Mutating a nanobody against the archaeal UPF0235 protein GX369_00725

The target was the UPF0235 protein GX369_00725 from Archaea.

Target sequence: MALSTVLRTVQGGTEIDIMVTPNAKEPSIGEVDEWRHRLAIKVRAVPSEGRANREVCKLLQDILGQKVEILRGALDRHKTIMVPLEEDEVREKLEEALAQRR

Starting nanobody, numbered sequentially along its chain: EVQLVESGGGVVQPGGSLRLSCAASGSSISDYLMYWYRQAAGIERELIATITVSGYTYYVDSVKGRFTISRDNSENTMYLQMNSLRAEDTGLYYCAAVDLFSDDPPLYWGQGTLVTVSS

Folding the sequences together gives this model.
Amino acid sequence: MALSTVLRTVQGGTEIDIMVTPNAKEPSIGEVDEWRHRLAIKVRAVPSEGRANREVCKLLQDILGQKVEILRGALDRHKTIMVPLEEDEVREKLEEALAQRR
Amino acid sequence: EVQLVESGGGVVQPGGSLRLSCAASGSSISDYLMYWYRQAAGIERELIATITVSGYTYYVDSVKGRFTISRDNSENTMYLQMNSLRAEDTGLYYCAAVDLFSDDPPLYWGQGTLVTVSS
Repeated sequence: MALSTVLRTVQGGTEIDIMVTPNAKEPSIGEVDEWRHRLAIKVRAVPSEGRANREVCKLLQDILGQKVEILRGALDRHKTIMVPLEEDEVREKLEEALAQRR
Repeated sequence: EVQLVESGGGVVQPGGSLRLSCAASGSSISDYLMYWYRQAAGIERELIATITVSGYTYYVDSVKGRFTISRDNSENTMYLQMNSLRAEDTGLYYCAAVDLFSDDPPLYWGQGTLVTVSS
């Protein structure tokens, strides 16, 4: 799994590059797009950017066990997320979530 | 719901410093993700710095180490301290705000303050 291409260690935590796909039946994480270096995040939200942002942040908080914040792309499907965890811990938790989504 | 007014722009020599302010009214900035953008002539507006509700910051590579974004929620004001200014920093500087989680989150913009770096 090429999660290292979507994670970036920064001062204070880890940045996560994601791509949001709306209109899913359930919120979930998807696969890494290795070409674009983004983790797919599916949300149920239809046309409201605020609901999509809320679902993204809730899903990632549930997976990571820590509050996350959007750094970039608040109104764009391509977003960058900040979480105050070390990159290895973020990778481990995301890998667990990906293994469980079956 | 929030109005933003930038100030502090001006003419400065290369290597100089300026501090920009983004004064907010109508709502408290404490609930907003806040941005600084800049726009050089003939170029699309580019994001240069972000400060989140919790205070995490982001900078594009071209300004890292030279610019510092901060906010003072008690003064309802965001700042951009710009040091070691270069000619390529010339442009119109905008602040922006978004309430990420409102059902229909508009992006609020200021009108901009001009920074000119020239000898």

All structures and binding changes described here were predicted by computer, not measured in the laboratory.

Trial 1 combined the binder mutations Y35F in CDR1 and V98I in CDR3. Y35 had grazed target L71 and A74, and V98 only A74. The variant was predicted to bind about as tightly as the start, which remained the working design. I98 settled against A74 and L75, while F35 had no lasting contact, so the extra packing brought no evident net benefit.

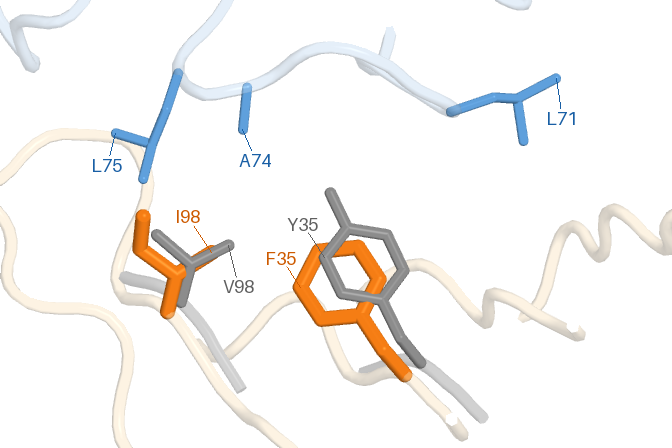
Y35F and V98I near target L71, A74 and L75, with old side chains gray, new ones orange and target residues blue. Each close-up shows one of several predicted models, with close polar atoms joined by dashes; the description keeps to bonds found in a majority of the models.

Trial 2 introduced V53P in CDR2, where the valine backbone had hydrogen-bonded to target E69. The mutation was expected to strengthen the complex and was kept. Proline only brushed E69. Binder Y58 gained packing with target L71 but lost its hydrogen bond to R72, and binder L47 lost its packing there. These contacts offered no clear explanation, although proline may have fixed the loop in a useful shape.

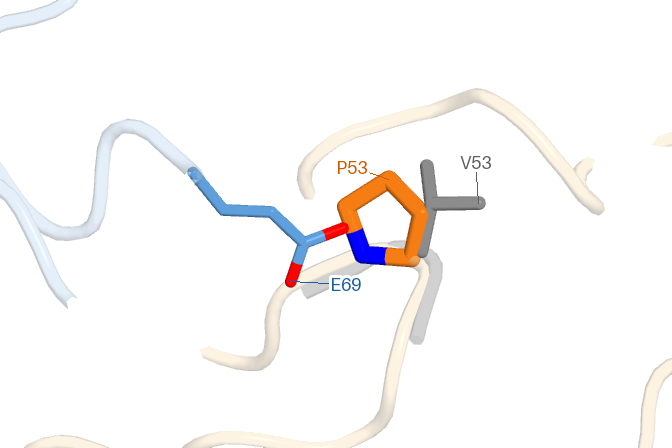
V53P beside target E69.

Trial 3 made L33I in CDR1, where leucine had lightly touched target I70, L71 and A74. Taken on its own, the mutation appeared to disfavor binding in the prediction and was dropped. Isoleucine pressed more closely against L71, but branching nearer the backbone may have suited this site poorly.

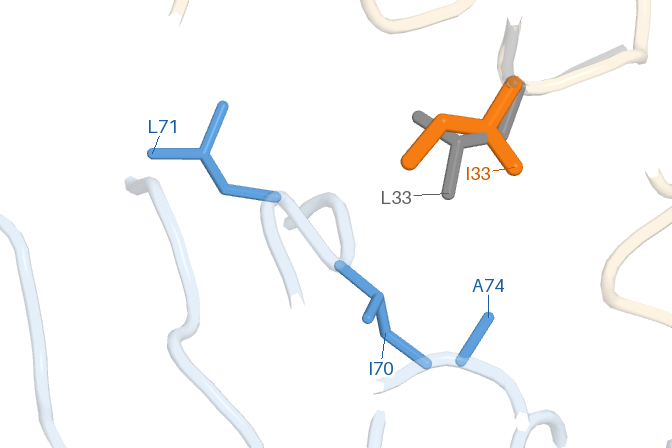
L33I near target I70, L71 and A74.

Trial 4 paired Y56R with Y58S in CDR2. Y56 had rested against target E69 and M82, and Y58 against L71 and R72. With both mutations, the modelled complex weakened greatly, and neither was kept. R56 hydrogen-bonded to the target's G12 backbone and S58 to R72, while binder P105 lost its packing with L75. The new bonds probably could not replace the broad surfaces of the aromatic rings.

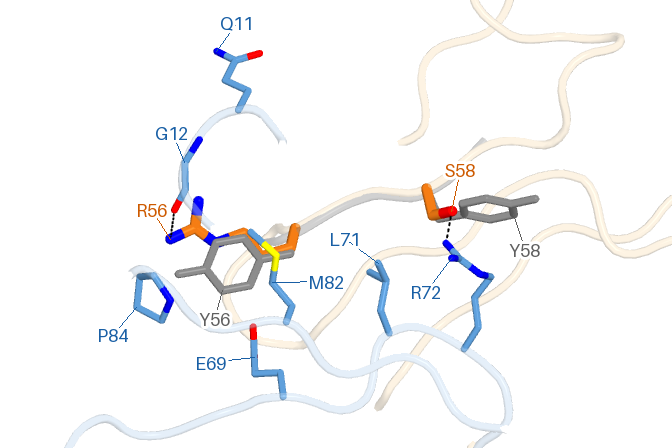
Y56R and Y58S among target G12, E69, L71, R72 and M82.

Trial 5 brought P105L and P106H into CDR3. P105 had lain against target E49, G50 and L75, whereas P106 had no stable contact. Predicted affinity increased, and both mutations entered the working design. L105 retained those partners and reached S48, while H106 stayed unengaged. Leucine's longer reach may have helped, but so might a change in loop shape on removing the prolines.

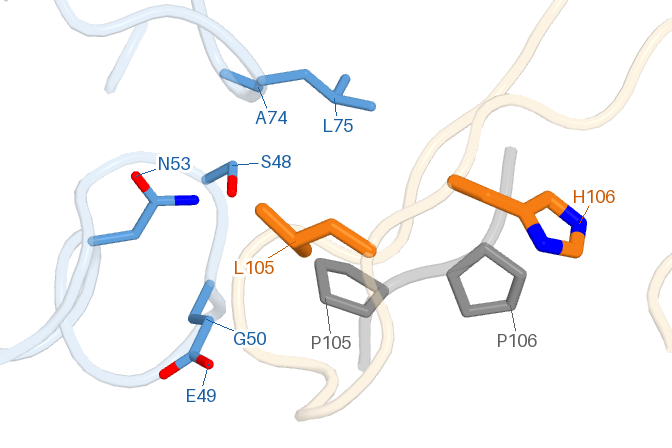
P105L and P106H with target S48, E49, G50 and L75.

Trial 6 tested Y56V, replacing a ring that had covered target E69, M82 and P84. The variant was predicted to bind far less tightly than the working design and was discarded. Valine contacted L71 and M82 but no longer E69 or P84, suggesting that a small hydrophobic group could not span this patch.

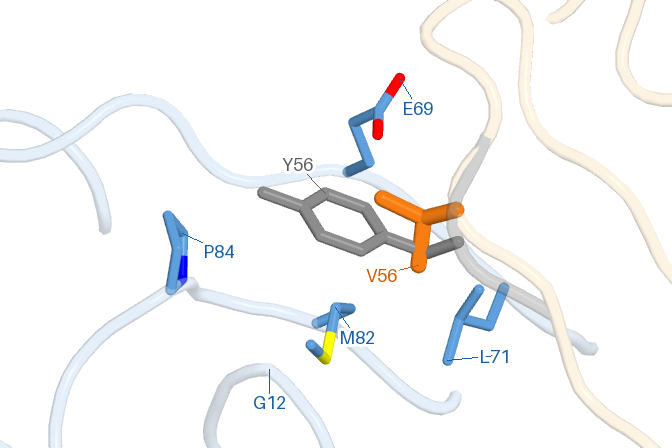
Y56V near target E69, L71, M82 and P84.

Trial 7 combined T50S and T57S in CDR2. T50 had packed against target L71, which T57 only skimmed. The pair was expected to weaken the complex and was set aside. S50 exchanged packing for a hydrogen bond to the L71 backbone, while S57 remained marginal. Losing a methyl group beside the target leucine may have cost more than the bond returned.

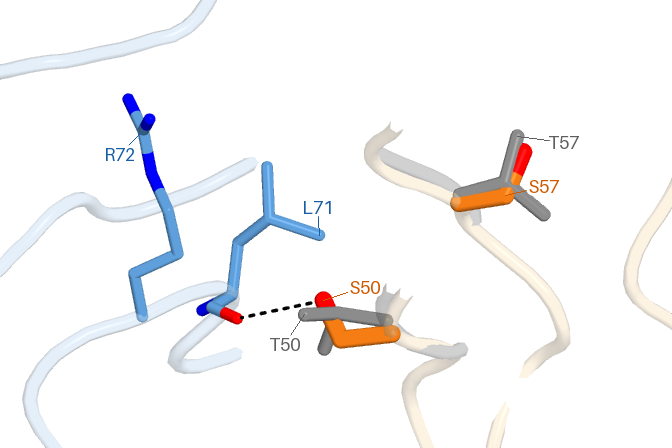
T50S and T57S near target L71 and R72.

Trial 8 made D103G and L105R in CDR3. In the current model, D103 only grazed target E49, while L105 lay across S48, E49, G50 and L75. Taken together, the mutations strongly disfavored predicted binding and were rejected. G103 had no steady partner, R105 kept only S48 and E49, and binder L100 lost its packing with A74. Reduced hydrophobic contact and a more flexible loop were both plausible causes.

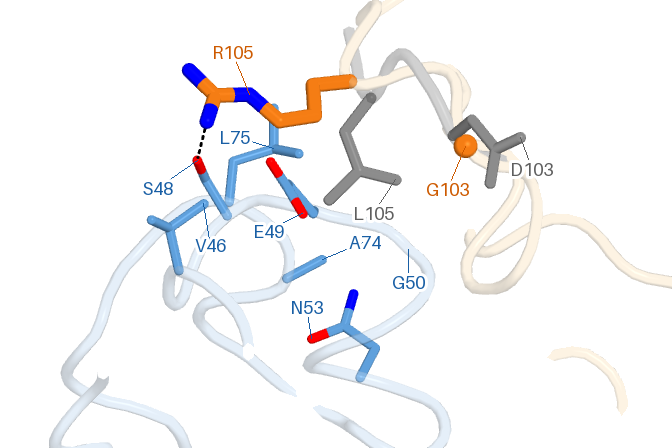
D103G and L105R with target S48, E49, G50, A74 and L75.

Trial 9 joined L33Y to F101Y in CDR3. L33 had brushed target I70, L71 and A74. F101 had nestled against N53, R54 and C57 in a target helix, its backbone hydrogen-bonded to R54. Owing to the pair, the computed complex weakened, so the working design stood. Y33 packed against I70 and bonded to its backbone, and Y101 preserved phenylalanine's contacts, leaving the decline unexplained.

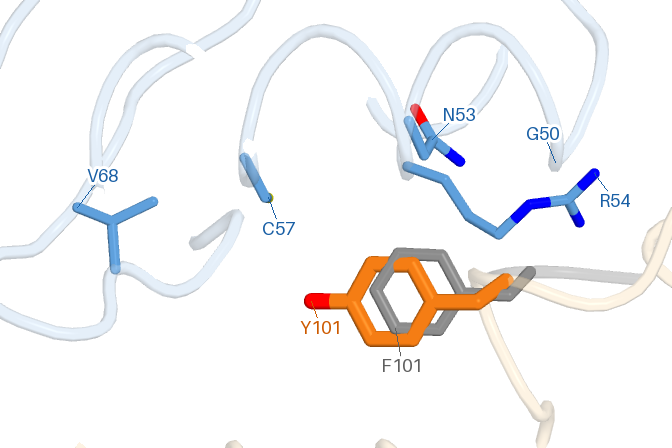
F101Y beside target N53, R54 and C57.

Trial 10 combined T57F in CDR2 with L107G in CDR3. T57 had scarcely reached target L71, and L107 had no consistent contact. Predicted affinity decreased, and both mutations were dropped. F57 merely grazed L71, as G107 did L75. Such faint contacts explained little, and the cost may have lain within the nanobody's loops.

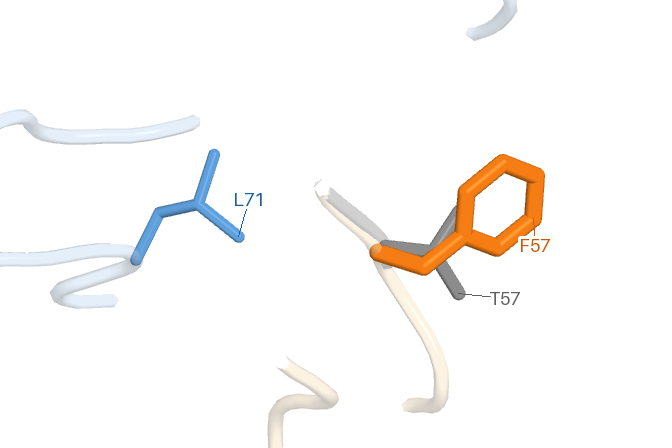
T57F beside target L71.

Trial 11 repeated L33I in the updated working design, where leucine still lightly touched target I70, L71 and A74. The variant was predicted to bind less tightly and was discarded. Isoleucine again leaned on L71, reinforcing the inference that side-chain shape mattered more here than added contact.

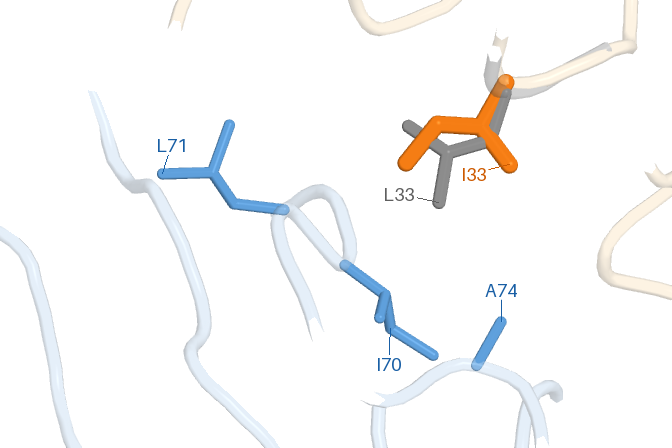
L33I with target I70, L71 and A74.

Trial 12 paired T50V in CDR2 with L100P in CDR3. T50 had rested on target L71, while L100 contacted I70 and A74 and made a backbone hydrogen bond to N53. The mutations were expected to strengthen the complex and were carried forward. V50 stayed on L71, and P100 kept only the bond. Binder L33 gained packing with target I70, as did L107 with L75, and binder D103 hydrogen-bonded to S48, although L105 left G50. Valine may have suited the nonpolar L71 better, and proline may have reshaped CDR3, but their contributions were not separated.

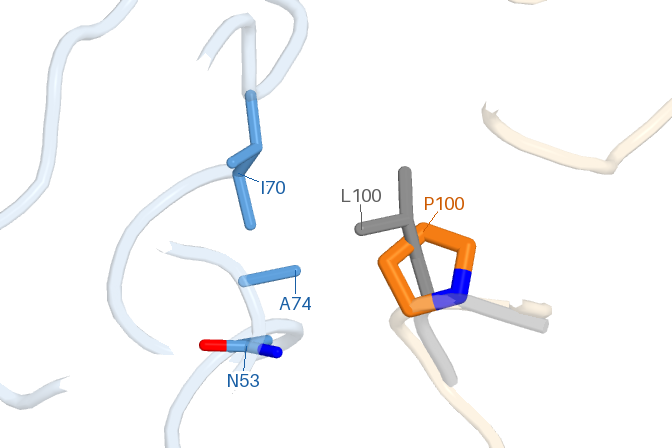
L100P near target N53, I70 and A74.

Trial 13 introduced F101S and S102M in CDR3. F101 had covered target N53, R54 and C57, while S102 skimmed S48 and G50. Together, the mutations appeared to disfavor binding in the model and were not retained. S101 held only R54. M102 formed a backbone hydrogen bond with G50, but the contacts just gained by binder L33, D103 and L107 disappeared. Removing the ring from the helix probably contributed.

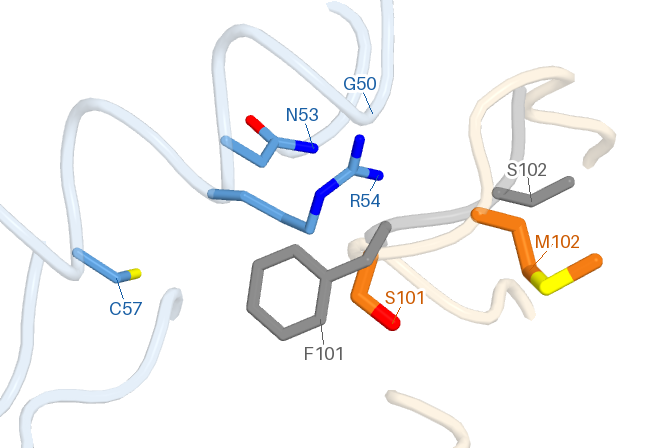
F101S and S102M beside target G50, N53, R54 and C57.

Trial 14 combined P53Y and D103W. P53 had brushed target E69, while D103 now bonded to S48 and formed salt bridges with R51 and R54. With these mutations, the predicted complex weakened, and neither was kept. Y53 packed against E69, but W103 hardly reached R54. Lost charge pairing or lost proline rigidity may have outweighed the contacts gained here and elsewhere.

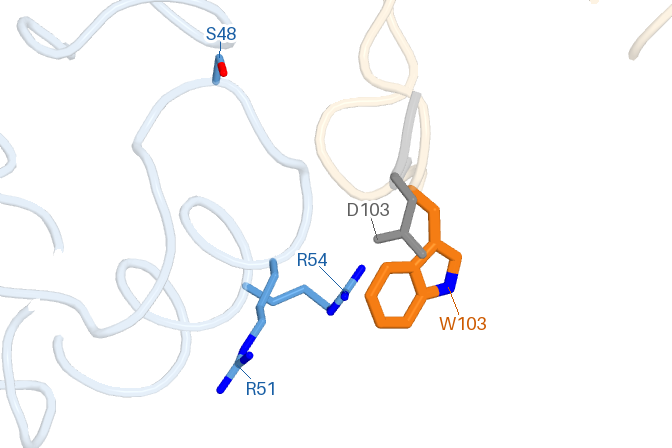
D103W near target S48, R51 and R54.

Trial 15 tested S102A, at a serine in faint contact with target S48 and G50. Predicted affinity roughly matched that of the working design, which was left unchanged. Alanine grazed G50, and neighboring CDR3 contacts shifted, but the serine hydroxyl seemed dispensable.

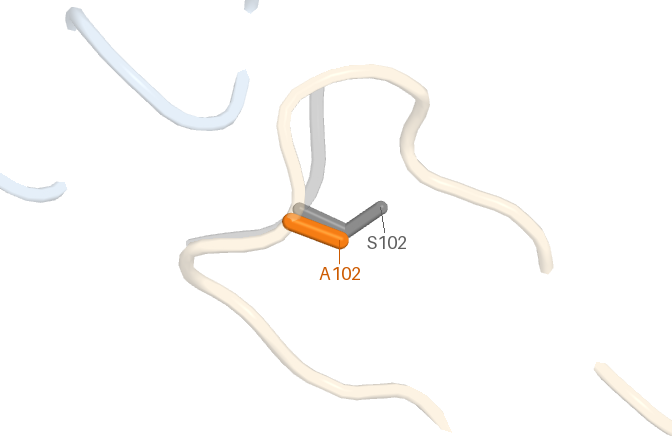
S102A, with no target residue close enough to be drawn.

Trial 16 made T52E in CDR2 and F101H in CDR3. T52 had hydrogen-bonded to target E69 and packed against it and L71, while F101 lay on N53, R54 and C57. The variant was predicted to bind far less tightly and was rejected. It could not be placed reliably on the target, so its contacts were unknown. Repulsion between binder E52 and target E69 was plausible, as was poorer packing by the more polar histidine.

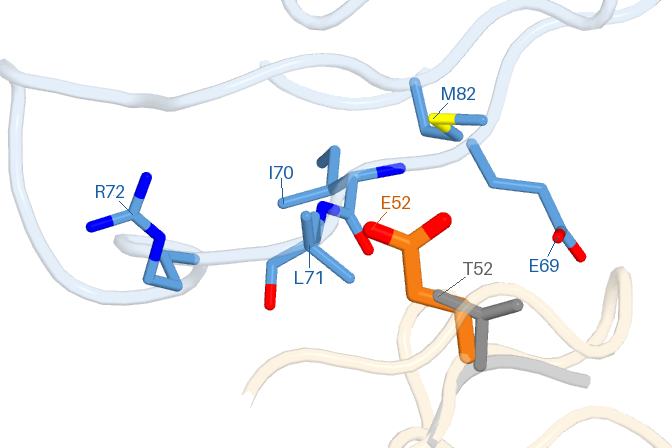
T52E, laid onto the earlier design's pose, near target E69, L71 and M82.

Trial 17 paired Y35W with T52S. Y35 had just reached target A74, and T52 had engaged E69 and L71. The pair was expected to leave binding about unchanged and was not adopted. W35 brushed L75, and S52 kept the E69 hydrogen bond without threonine's packing. Although several other contacts lapsed, a small hydroxyl side chain seemed sufficient at position 52.

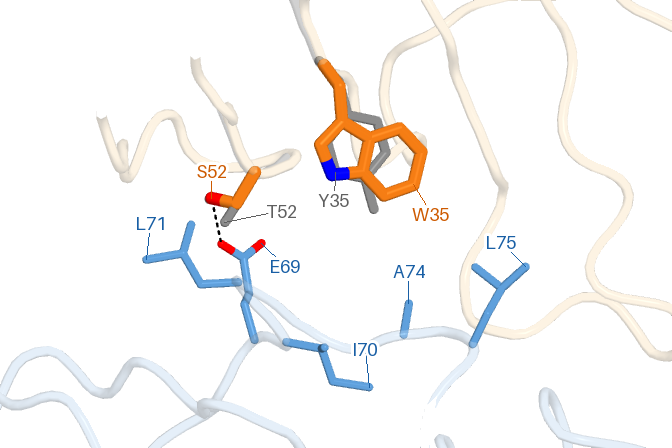
Y35W and T52S near target E69, L71, A74 and L75.

Trial 18 tested F101T, replacing the ring that lay against target N53, R54 and C57. Taken on its own, the mutation disfavored predicted binding and was dropped. Threonine retained the backbone bond and packing with R54 but lost N53 and C57, and binder D103 lost its bond to S48. The smaller side chain apparently covered too little of the helix.

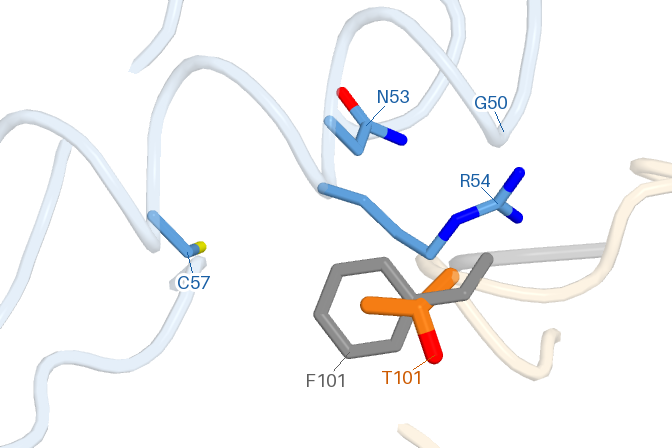
F101T beside target N53, R54 and C57.

The best design was that of trial 12, carrying T50V, V53P, L100P, P105L and P106H. It was predicted to bind far better than the start, with a confidently modelled interface.

Final sequence: EVQLVESGGGVVQPGGSLRLSCAASGSSISDYLMYWYRQAAGIERELIAVITPSGYTYYVDSVKGRFTISRDNSENTMYLQMNSLRAEDTGLYYCAAVDPFSDDLHLYWGQGTLVTVSS

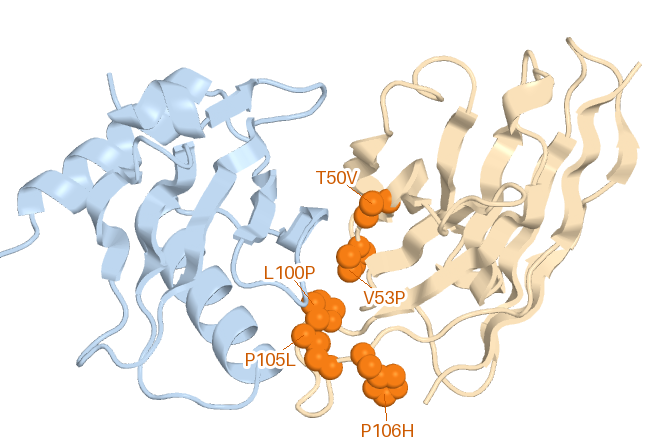
The final complex, with the target pale blue, the binder pale orange and side chains that differ from the start as orange spheres.

Against the target's strands, the predictions favored a CDR2 with small hydroxyl side chains bonding to E69, as T52 and S54 did, and a broad ring at 56 spanning E69, M82 and P84. Binder V50 and Y58 covered target L71, while proline was preferred at 53 and leucine at 33 in CDR1. Against the helix and nearby loops, they favored a CDR3 with phenylalanine at 101, aspartate at 103 facing R51 and R54, and nonpolar side chains at 98, 105 and 107 around L75. Support for V50 with P100, and for L105 with H106, applied to each pair as a whole.

The predictions argued most directly against shrinking binder Y56 or F101 and against isoleucine at 33. Paired mutations also cautioned against an acidic residue at 52, arginine at 56 or 105, and removing the charge at 103. An added hydrogen bond or contact did not by itself ensure better predicted binding.